Q: How does a nanobody grip a surface that mixes aromatic rings with charged side chains and exposed backbone? That is the problem posed by this DUF306 domain-containing protein from Cohnella.

Target: MWISWLLLLSSLLNGGPAPSSAAPAAVVHPQPVVPRWELDGVALGDDEWKVAAAWGRPGAIGEDEWHRECAIWSYDDGRNVGLCEGAVSFVQVTANAGRANLNGRELLLEDADLRQALGQPEFEAEDGWGVLNGDEAIKVFVDDRGELVSLDLFGAEC

Starting nanobody: QVQLQESGGGLVQSGGSLRLSCAASRNSIMFLPMGWYRQAPGNQRELVASINFFSHPNYVDSVKGRFTISRDIAENTVYLQMNSLNPEDTAVYYCKGSLGFFIPGDDYWGKGTQVTVSS

Predicted starting complex, target first:
């Protein structure tokens, strides 16, 4: 009991909640939980049936070039999702979708709306900007003219 | 437009080591998936190692434990440390970057650097 108590007080901040399958089976003391992002009803780690329930059947299924064991589901309405071993590895909403839902909030896919919703950028470069949430990131991709390309949710294994 | 320049190739004896560098002309590579490919004569170009936005590496089986990919964000540079080289590692090594996870036609390739491993 006292050993478990001391270990739990040392916090989730260093490793994040699920970098491995070694998460404790029973947590004696509650720890703050970093809220996960959900983009158009899909979060990292969701299974294939959750994606199908939220978005329906994909229009195409391809292979992820960077991770050959992973698939990419593509939708005609501008949404894409990466799936590795049956679990979501990234979620993408392209600019032609016009809107996205981030954690229940509808947003226009325009720079001003995204900057208000996401707050101060934690990183910024010529191809976009974004924010971090634990081992998750949201990046707003822009082209070389500064026009929005996509809003991407991705994690440490992506 | 991002430009990639490889360096560090050369001739090395079997069992030796080389460190390849891929310098980017702009800081955008710190937020792109980056990778090293190689092409031996008569073969197709193949992925060797990749590094993601969070600097997590991925390797093909034939190089695991011998090669290490890393990134220096401040220098806009990706490295491939190659140890325990053998003649089968002889190839032209190419650095590659992509814009995002699913934007076809936006791949960036370097010109390649020759690695030759003699017995």
């Amino acid at each position: 009991m006292w050993i478990s108590w001391l270990l739990l007080l040392s916090s989730l901040l260093n490793g994040g909640p699920a970098p491995s399958s070694a998460a404790p089976a029973a947590v004696v003391h509650p720890q703050p939980v970093v809220p996960r992002w959900e983009l158009d009803g899909v979060a990292l780690g969701d299974d294939e049936w959750k994606v199908a329930a939220a978005w329906g059947r994909p229009g195409a299924i391809g292979e992820d070039e960077w991770h050959r064991e992973c698939a990419i589901w593509s939708y005609d309405d501008g949404r894409n999702v990466g799936l590795c071993e049956g679990a979501v590895s990234f979620v993408q909403v392209t600019a032609n979708a016009g809107r996205a839902n981030l954690n229940g909030r509808e947003l226009l896919l325009e720079d001003a709306d995204l900057r208000q919703a996401l707050g101060q950028p934690e990183f910024e470069a010529e191809d976009g900007w974004g924010v971090l949430n634990g081992d998750e990131a949201i990046k707003v991709f822009v082209d070389d003219r500064g026009e929005l390309v996509s809003l991407d949710l991705f994690g440490a294994e992506c | 437009q991002v430009q990639l320049q490889e360096s560090g190739g050369g001739l090395v004896q079997s069992g030796g080591s080389l460190r390849l560098s891929c310098a980017a002309s702009r800081n955008s590579i710190m937020f792109l998936p980056m990778g090293w490919y190689r092409q031996a004569p008569g073969n197709q170009r193949e992925l060797v190692a990749s590094i993601n936005f969070f600097s997590h590496p991925n390797y093909v089986d034939s190089v695991k434990g011998r090669f290490t990919i890393s990134r220096d964000i401040a220098e806009n540079t990706v490295y491939l440390q190659m140890n325990s080289l053998n003649p089968e590692d002889t190839a032209v090594y190419y650095c590659k970057g992509s814009l995002g996870f699913f934007i076809p036609g936006d791949d960036y390739w370097g010109k390649g650097t020759q690695v030759t491993v003699s017995s």

A: It must cover the rings while satisfying the polar groups. Every structure and outcome here is computed rather than measured. Numbering is sequential along each chain, not an antibody scheme, and residues are the binder's unless assigned to the target.

Q: Are P33I in CDR1 and H56G in CDR2 predicted to improve recognition?

A: No, it worsens greatly, and no reliable pose emerges. Pro33 rests on target Trp66, and His56 hydrogen-bonds to the backbone of target Ala156. Glycine cannot supply that side-chain bond, though either mutation could be responsible.

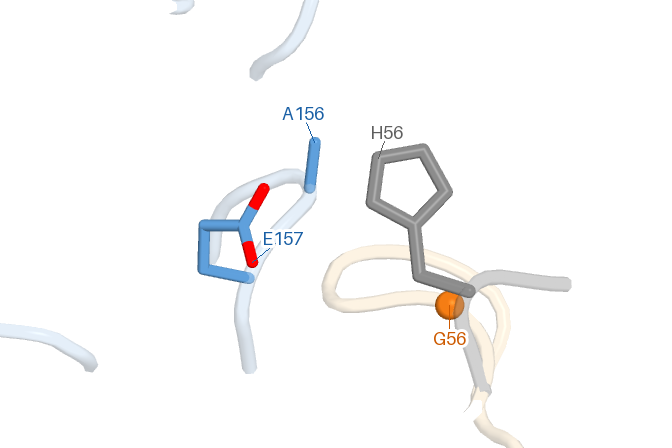
H56G near target Ala156 and Glu157, with the old side chain gray, the new orange and the target's residues blue. Each close-up shows one of several predicted models, with close polar atoms joined by dashes; a bond that most other predictions lack is treated as absent in the text.

Q: Do L99T and I103Y in CDR3 make this a weaker predicted binder?

A: Yes, much weaker, with no dependable placement. Leu99 only grazes target Asp127 and Phe141, while Ile103 lies against target Val149. Both mutations add polarity to hydrophobic positions.

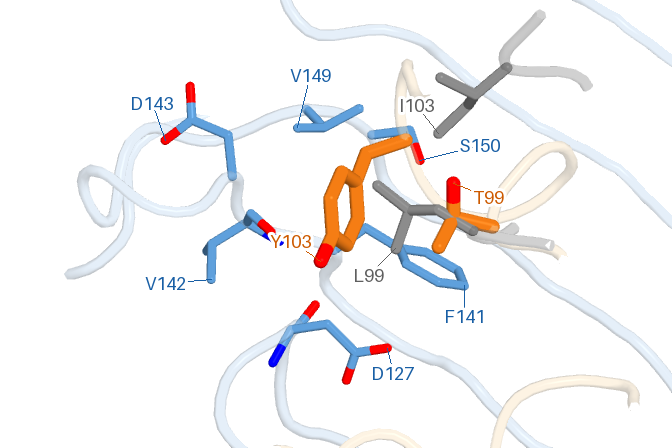
L99T and I103Y near target Asp127, Phe141 and Val149.

Q: Would I103Y alone be expected to raise or lower binding?

A: Lower it sharply, again leaving the pose uncertain. Tyrosine is enough to do the damage, perhaps because its ring fits poorly against target Val149 in this design.

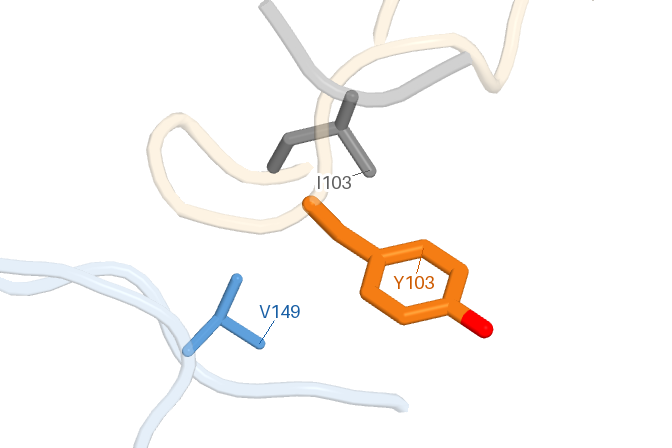
I103Y beside target Val149.

Q: Do L32Y and P33I in CDR1 improve predicted recognition?

A: No, it falls steeply. Leu32 brushes target Asp127, next to Pro33 on target Trp66. Added bulk or the lost proline might disturb the loop, but there is no trustworthy pose to tell which.

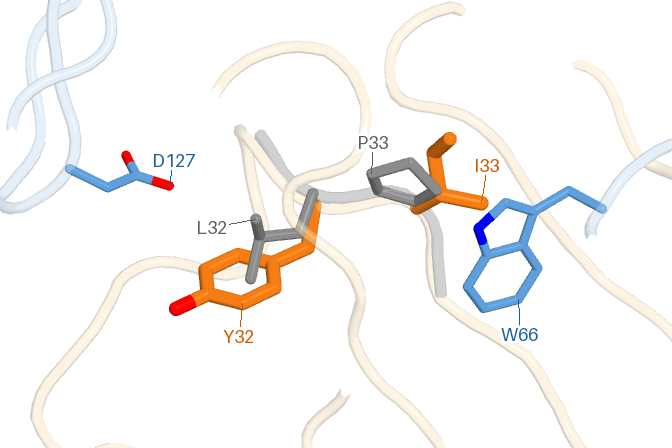
L32Y and P33I near target Trp66 and Asp127.

Q: Do M30T and P33I, with F101P in CDR3, weaken predicted binding?

A: No, they strengthen it greatly, and this variant becomes the running best. Met30 has no stable partner, whereas Thr30 hydrogen-bonds through backbone to target Asp127. Ile33 stays on target Trp66, which gains a bond from Ser98. Pro101 keeps target Phe90 but gives up target Phe154 and Cys158, and Tyr37 loses its bond to target Glu65. Proline may stiffen CDR3 usefully, though no mutation is isolated.

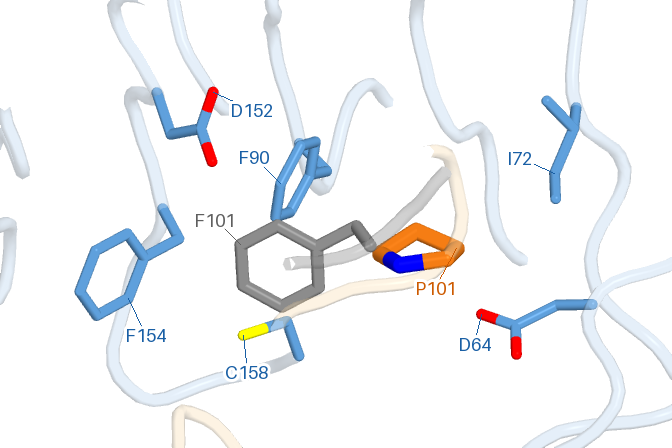
F101P near target Phe90, Asp152, Phe154 and Cys158.

Q: Relative to that, should T30Y, S50W in CDR2 and F102Y in CDR3 raise or lower binding?

A: Neither; predicted binding is about level, so the running best stays. Tyr30 adds packing on target Phe123, Trp50 bonds to target His67, and Tyr102 gains a backbone bond to target Gln92. His56 loses its bond to target Ala156, which may offset those gains.

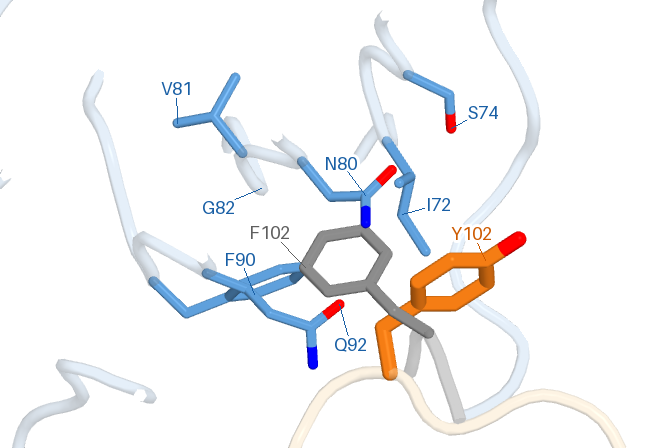
F102Y among target Ile72, Asn80, Phe90 and Gln92.

Q: Does T30N, with F54V and N58Q in CDR2, improve modelled recognition?

A: No, it is far poorer, without a credible pose. Thr30 bonds to target Asp127, and Asn58 hardly reaches target His67. Phe54 spreads across target Leu132, Asp135 to Ala137, and Phe154 to Ala156. Valine probably cannot fill that space, though the other mutations may contribute.

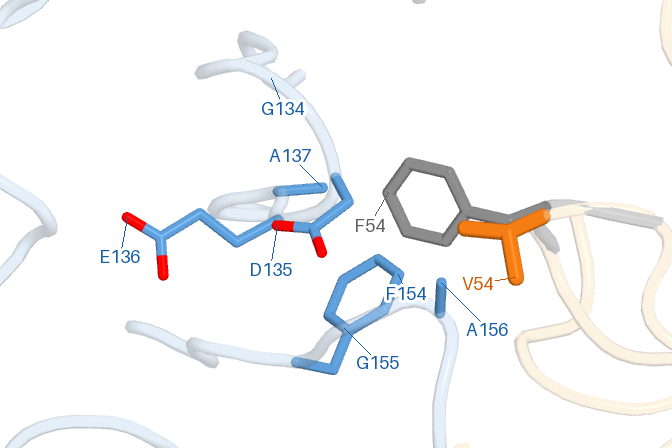
F54V near target Asp135, Ala137, Phe154 and Ala156.

Q: Does I29V in CDR1 make a weaker binder in the predictions?

A: No, a stronger one, and it is carried forward. Both side chains lie on target Asp127, but now Leu32 packs against target Lys139 and Leu99 makes a backbone bond to it. Removing one carbon may let the loops settle closer.

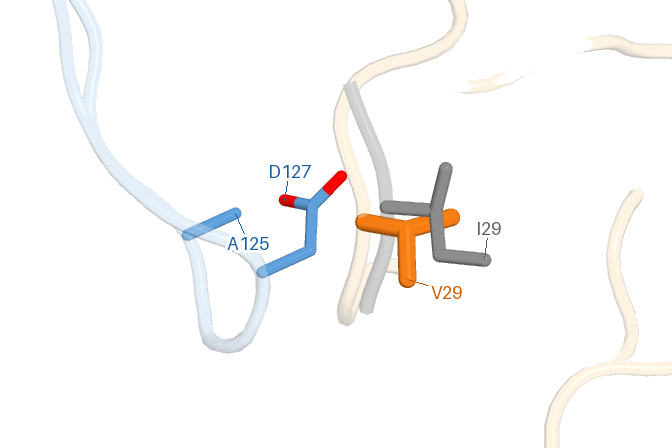
I29V beside target Ala125 and Asp127.

Q: On this background, would L99T and I103Y be expected to raise or lower binding?

A: Raise it, and both join the running best. Thr99 keeps the backbone bond to target Lys139. Both positions leave target Phe141, Tyr103 only skims target Asn80 and Gln92, and Pro104 settles on target Thr94 and Val149. The same pair hurts the starting design, so the intervening mutations seem to change what CDR3 can accommodate.

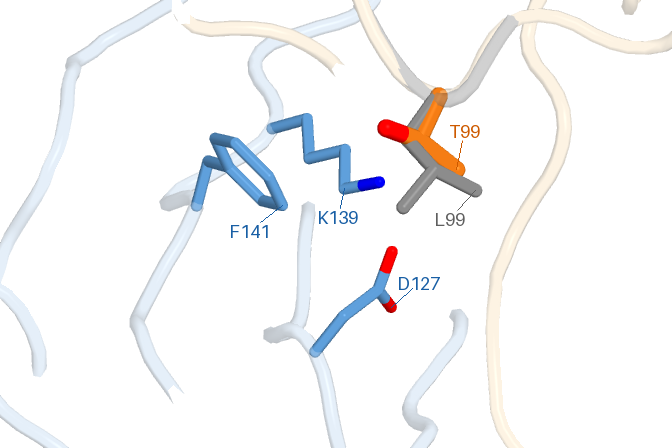
L99T near target Asp127, Lys139 and Phe141.

Q: Are N52D in CDR2 and Y103L predicted to improve recognition?

A: No, it worsens markedly. Asn52 hydrogen-bonds to the backbone of target Ala156 and Cys158, and Asp52 loses both bonds. Aspartate lacks the amide donor and brings negative charge near target Glu157, a plausible cause. Leu103 gains a backbone bond to target Gln92, but its own effect is unresolved.

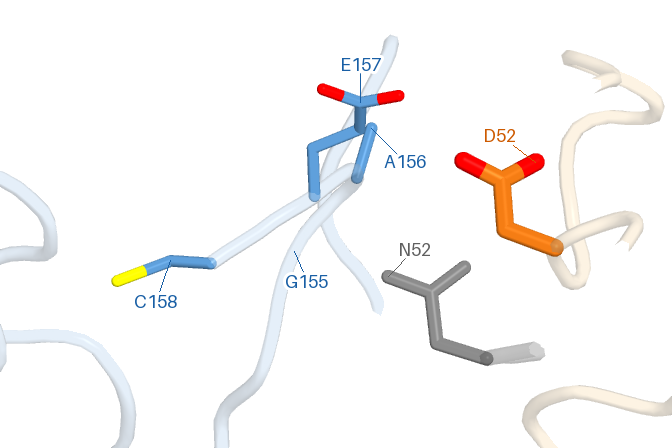
N52D near target Ala156, Glu157 and Cys158.

Q: Does T30S weaken predicted binding?

A: Yes. Serine keeps the packing on target Phe123 and the backbone bonds to target Asp127 and Lys139, so the contacts do not explain the loss. Threonine's methyl may help fill space or steady the loop.

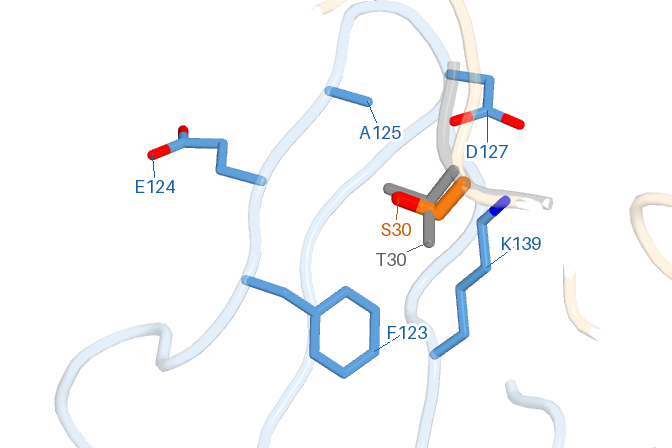
T30S near target Phe123, Asp127 and Lys139.

Q: Should I33W, N52D and P104G in CDR3 raise or lower expected binding?

A: Lower it greatly, and the pose shifts. Trp33 leaves target Trp66, Asp52 again lacks the backbone bonds, and Gly104 gives up the packing on target Thr94 and Val149. Three footholds go together, so the blame cannot be divided.

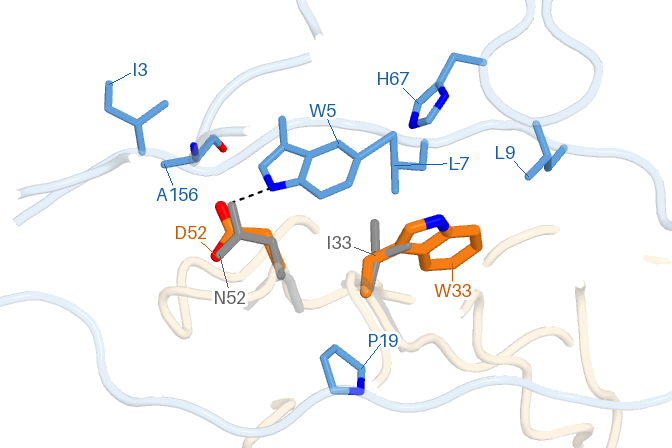
I33W and N52D, with target residues including Trp5, His67 and Ala156.

Q: Does V29F improve predicted recognition?

A: No, it worsens. Phe29 still lies on target Asp127, but hydrogen bonds vanish between Ser28 and target Glu126, Asn52 and target Cys158, and Thr99 and target Lys139. Valine outdoes both isoleucine and phenylalanine, suggesting that extra bulk here unsettles other contacts.

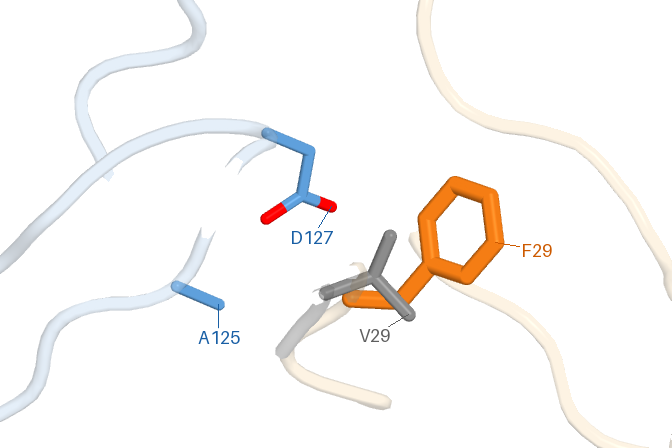
V29F beside target Ala125 and Asp127.

Q: Do N27Y and T30D in CDR1 make a weaker predicted binder?

A: Yes, far weaker, with no convincing pose. Asn27 merely grazes target Ala125, whereas Thr30 sits against target Phe123 and Asp127. A carboxylate there could be repelled by that aspartate, though Tyr27 may also matter.

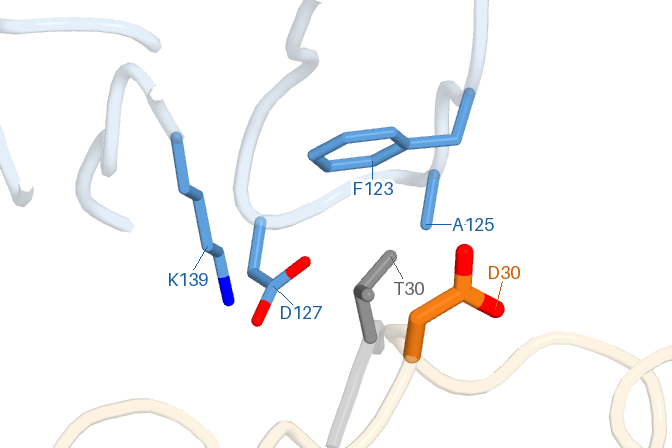
T30D near target Phe123, Ala125, Asp127 and Lys139.

Q: Would T30I, F102G and P104N be expected to raise or lower binding?

A: Neither, so they are not kept. Ile30 packs on target Phe123 and Ala125 but loses the backbone bonds. Gly102 surrenders the ring's packing on target Ile72, Asn80 and Phe90. Meanwhile Asn104 bonds to target Ser150 and Asp152, and Tyr103 reaches target Ile72. Gains and losses appear to cancel.

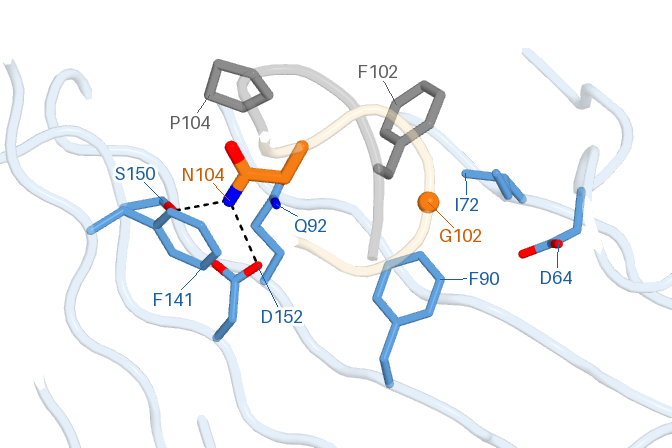
F102G and P104N near target Ile72, Phe90, Ser150 and Asp152.

Q: Do T30S and F54L improve modelled recognition?

A: No, it drops steeply, and the placement becomes unreliable. Ser30 alone costs less, which implicates Leu54. Like valine, leucine is hydrophobic but lacks the flat ring that spans target Ala137, Phe154 and their neighbors.

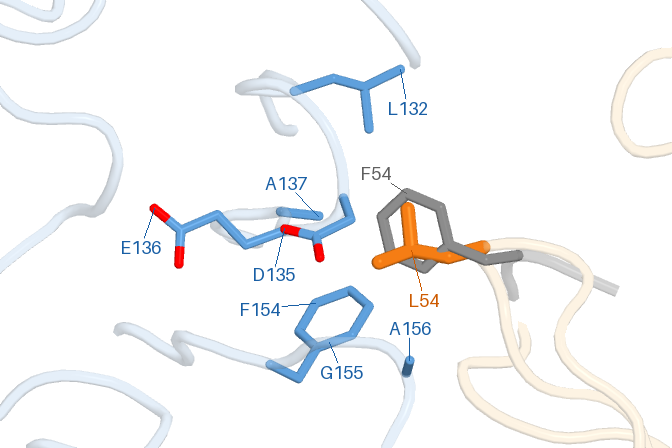
F54L near target Leu132, Ala137, Phe154 and Ala156.

Q: Do V29I and M34W in CDR1, with N52A, weaken predicted binding?

A: Yes, greatly, and the nanobody adopts another pose. Ile29 scarcely meets target Asp127, Trp34 finds no steady partner, and Ala52 lands on target His67, without the bonds to target Ala156 and Cys158. Position 34 usually faces a nanobody's core, so tryptophan might also strain the fold.

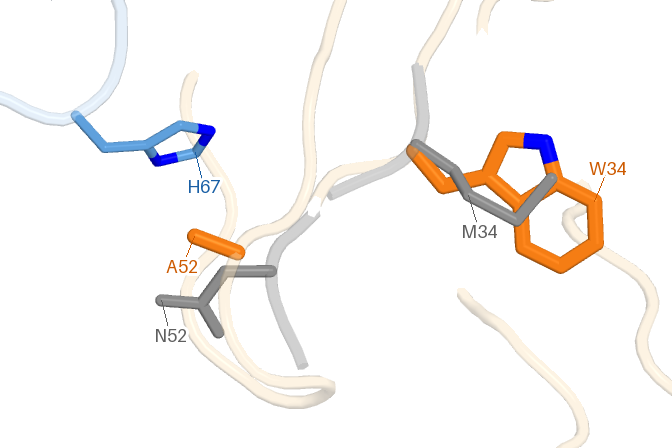
M34W and N52A, with target His67.

Q: Which design comes out best overall?

A: The one carrying I29V, M30T, P33I, L99T, F101P and I103Y. It is predicted to bind far better than the start, with a confidently modelled interface.

Final nanobody: QVQLQESGGGLVQSGGSLRLSCAASRNSVTFLIMGWYRQAPGNQRELVASINFFSHPNYVDSVKGRFTISRDIAENTVYLQMNSLNPEDTAVYYCKGSTGPFYPGDDYWGKGTQVTVSS

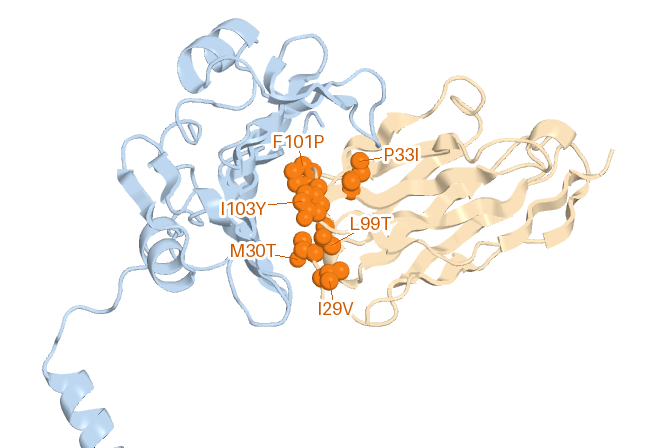
The final complex, target pale blue and binder pale orange, with side chains that differ from the start as orange spheres.

Q: What does this target want from a binder?

A: The predictions favor a compact CDR1 along target Glu126, Asp127 and Lys139, with backbone bonds from Ser28 and Thr30. Valine suits position 29, and threonine beats serine at 30, although larger hydrophobic residues are tolerated there alongside other mutations.

In CDR2 they favor an amide at 52 for the target's C-terminal backbone and a ring at 54, with Phe53 covering target Phe123 and Phe154. Ile33, Tyr37, Leu47 and Ser98 gather around target Trp66, while Lys96 pairs with target Glu65. In CDR3, Pro101 and Phe102 cover target Phe90 and Pro104 covers target Val149, though that loop admits alternatives and Tyr103 depends on its context.

They disfavor bulk at 29 and aliphatic replacements at 54. Losing Asn52 or placing aspartate at 30 also looks risky, although those changes never appear alone.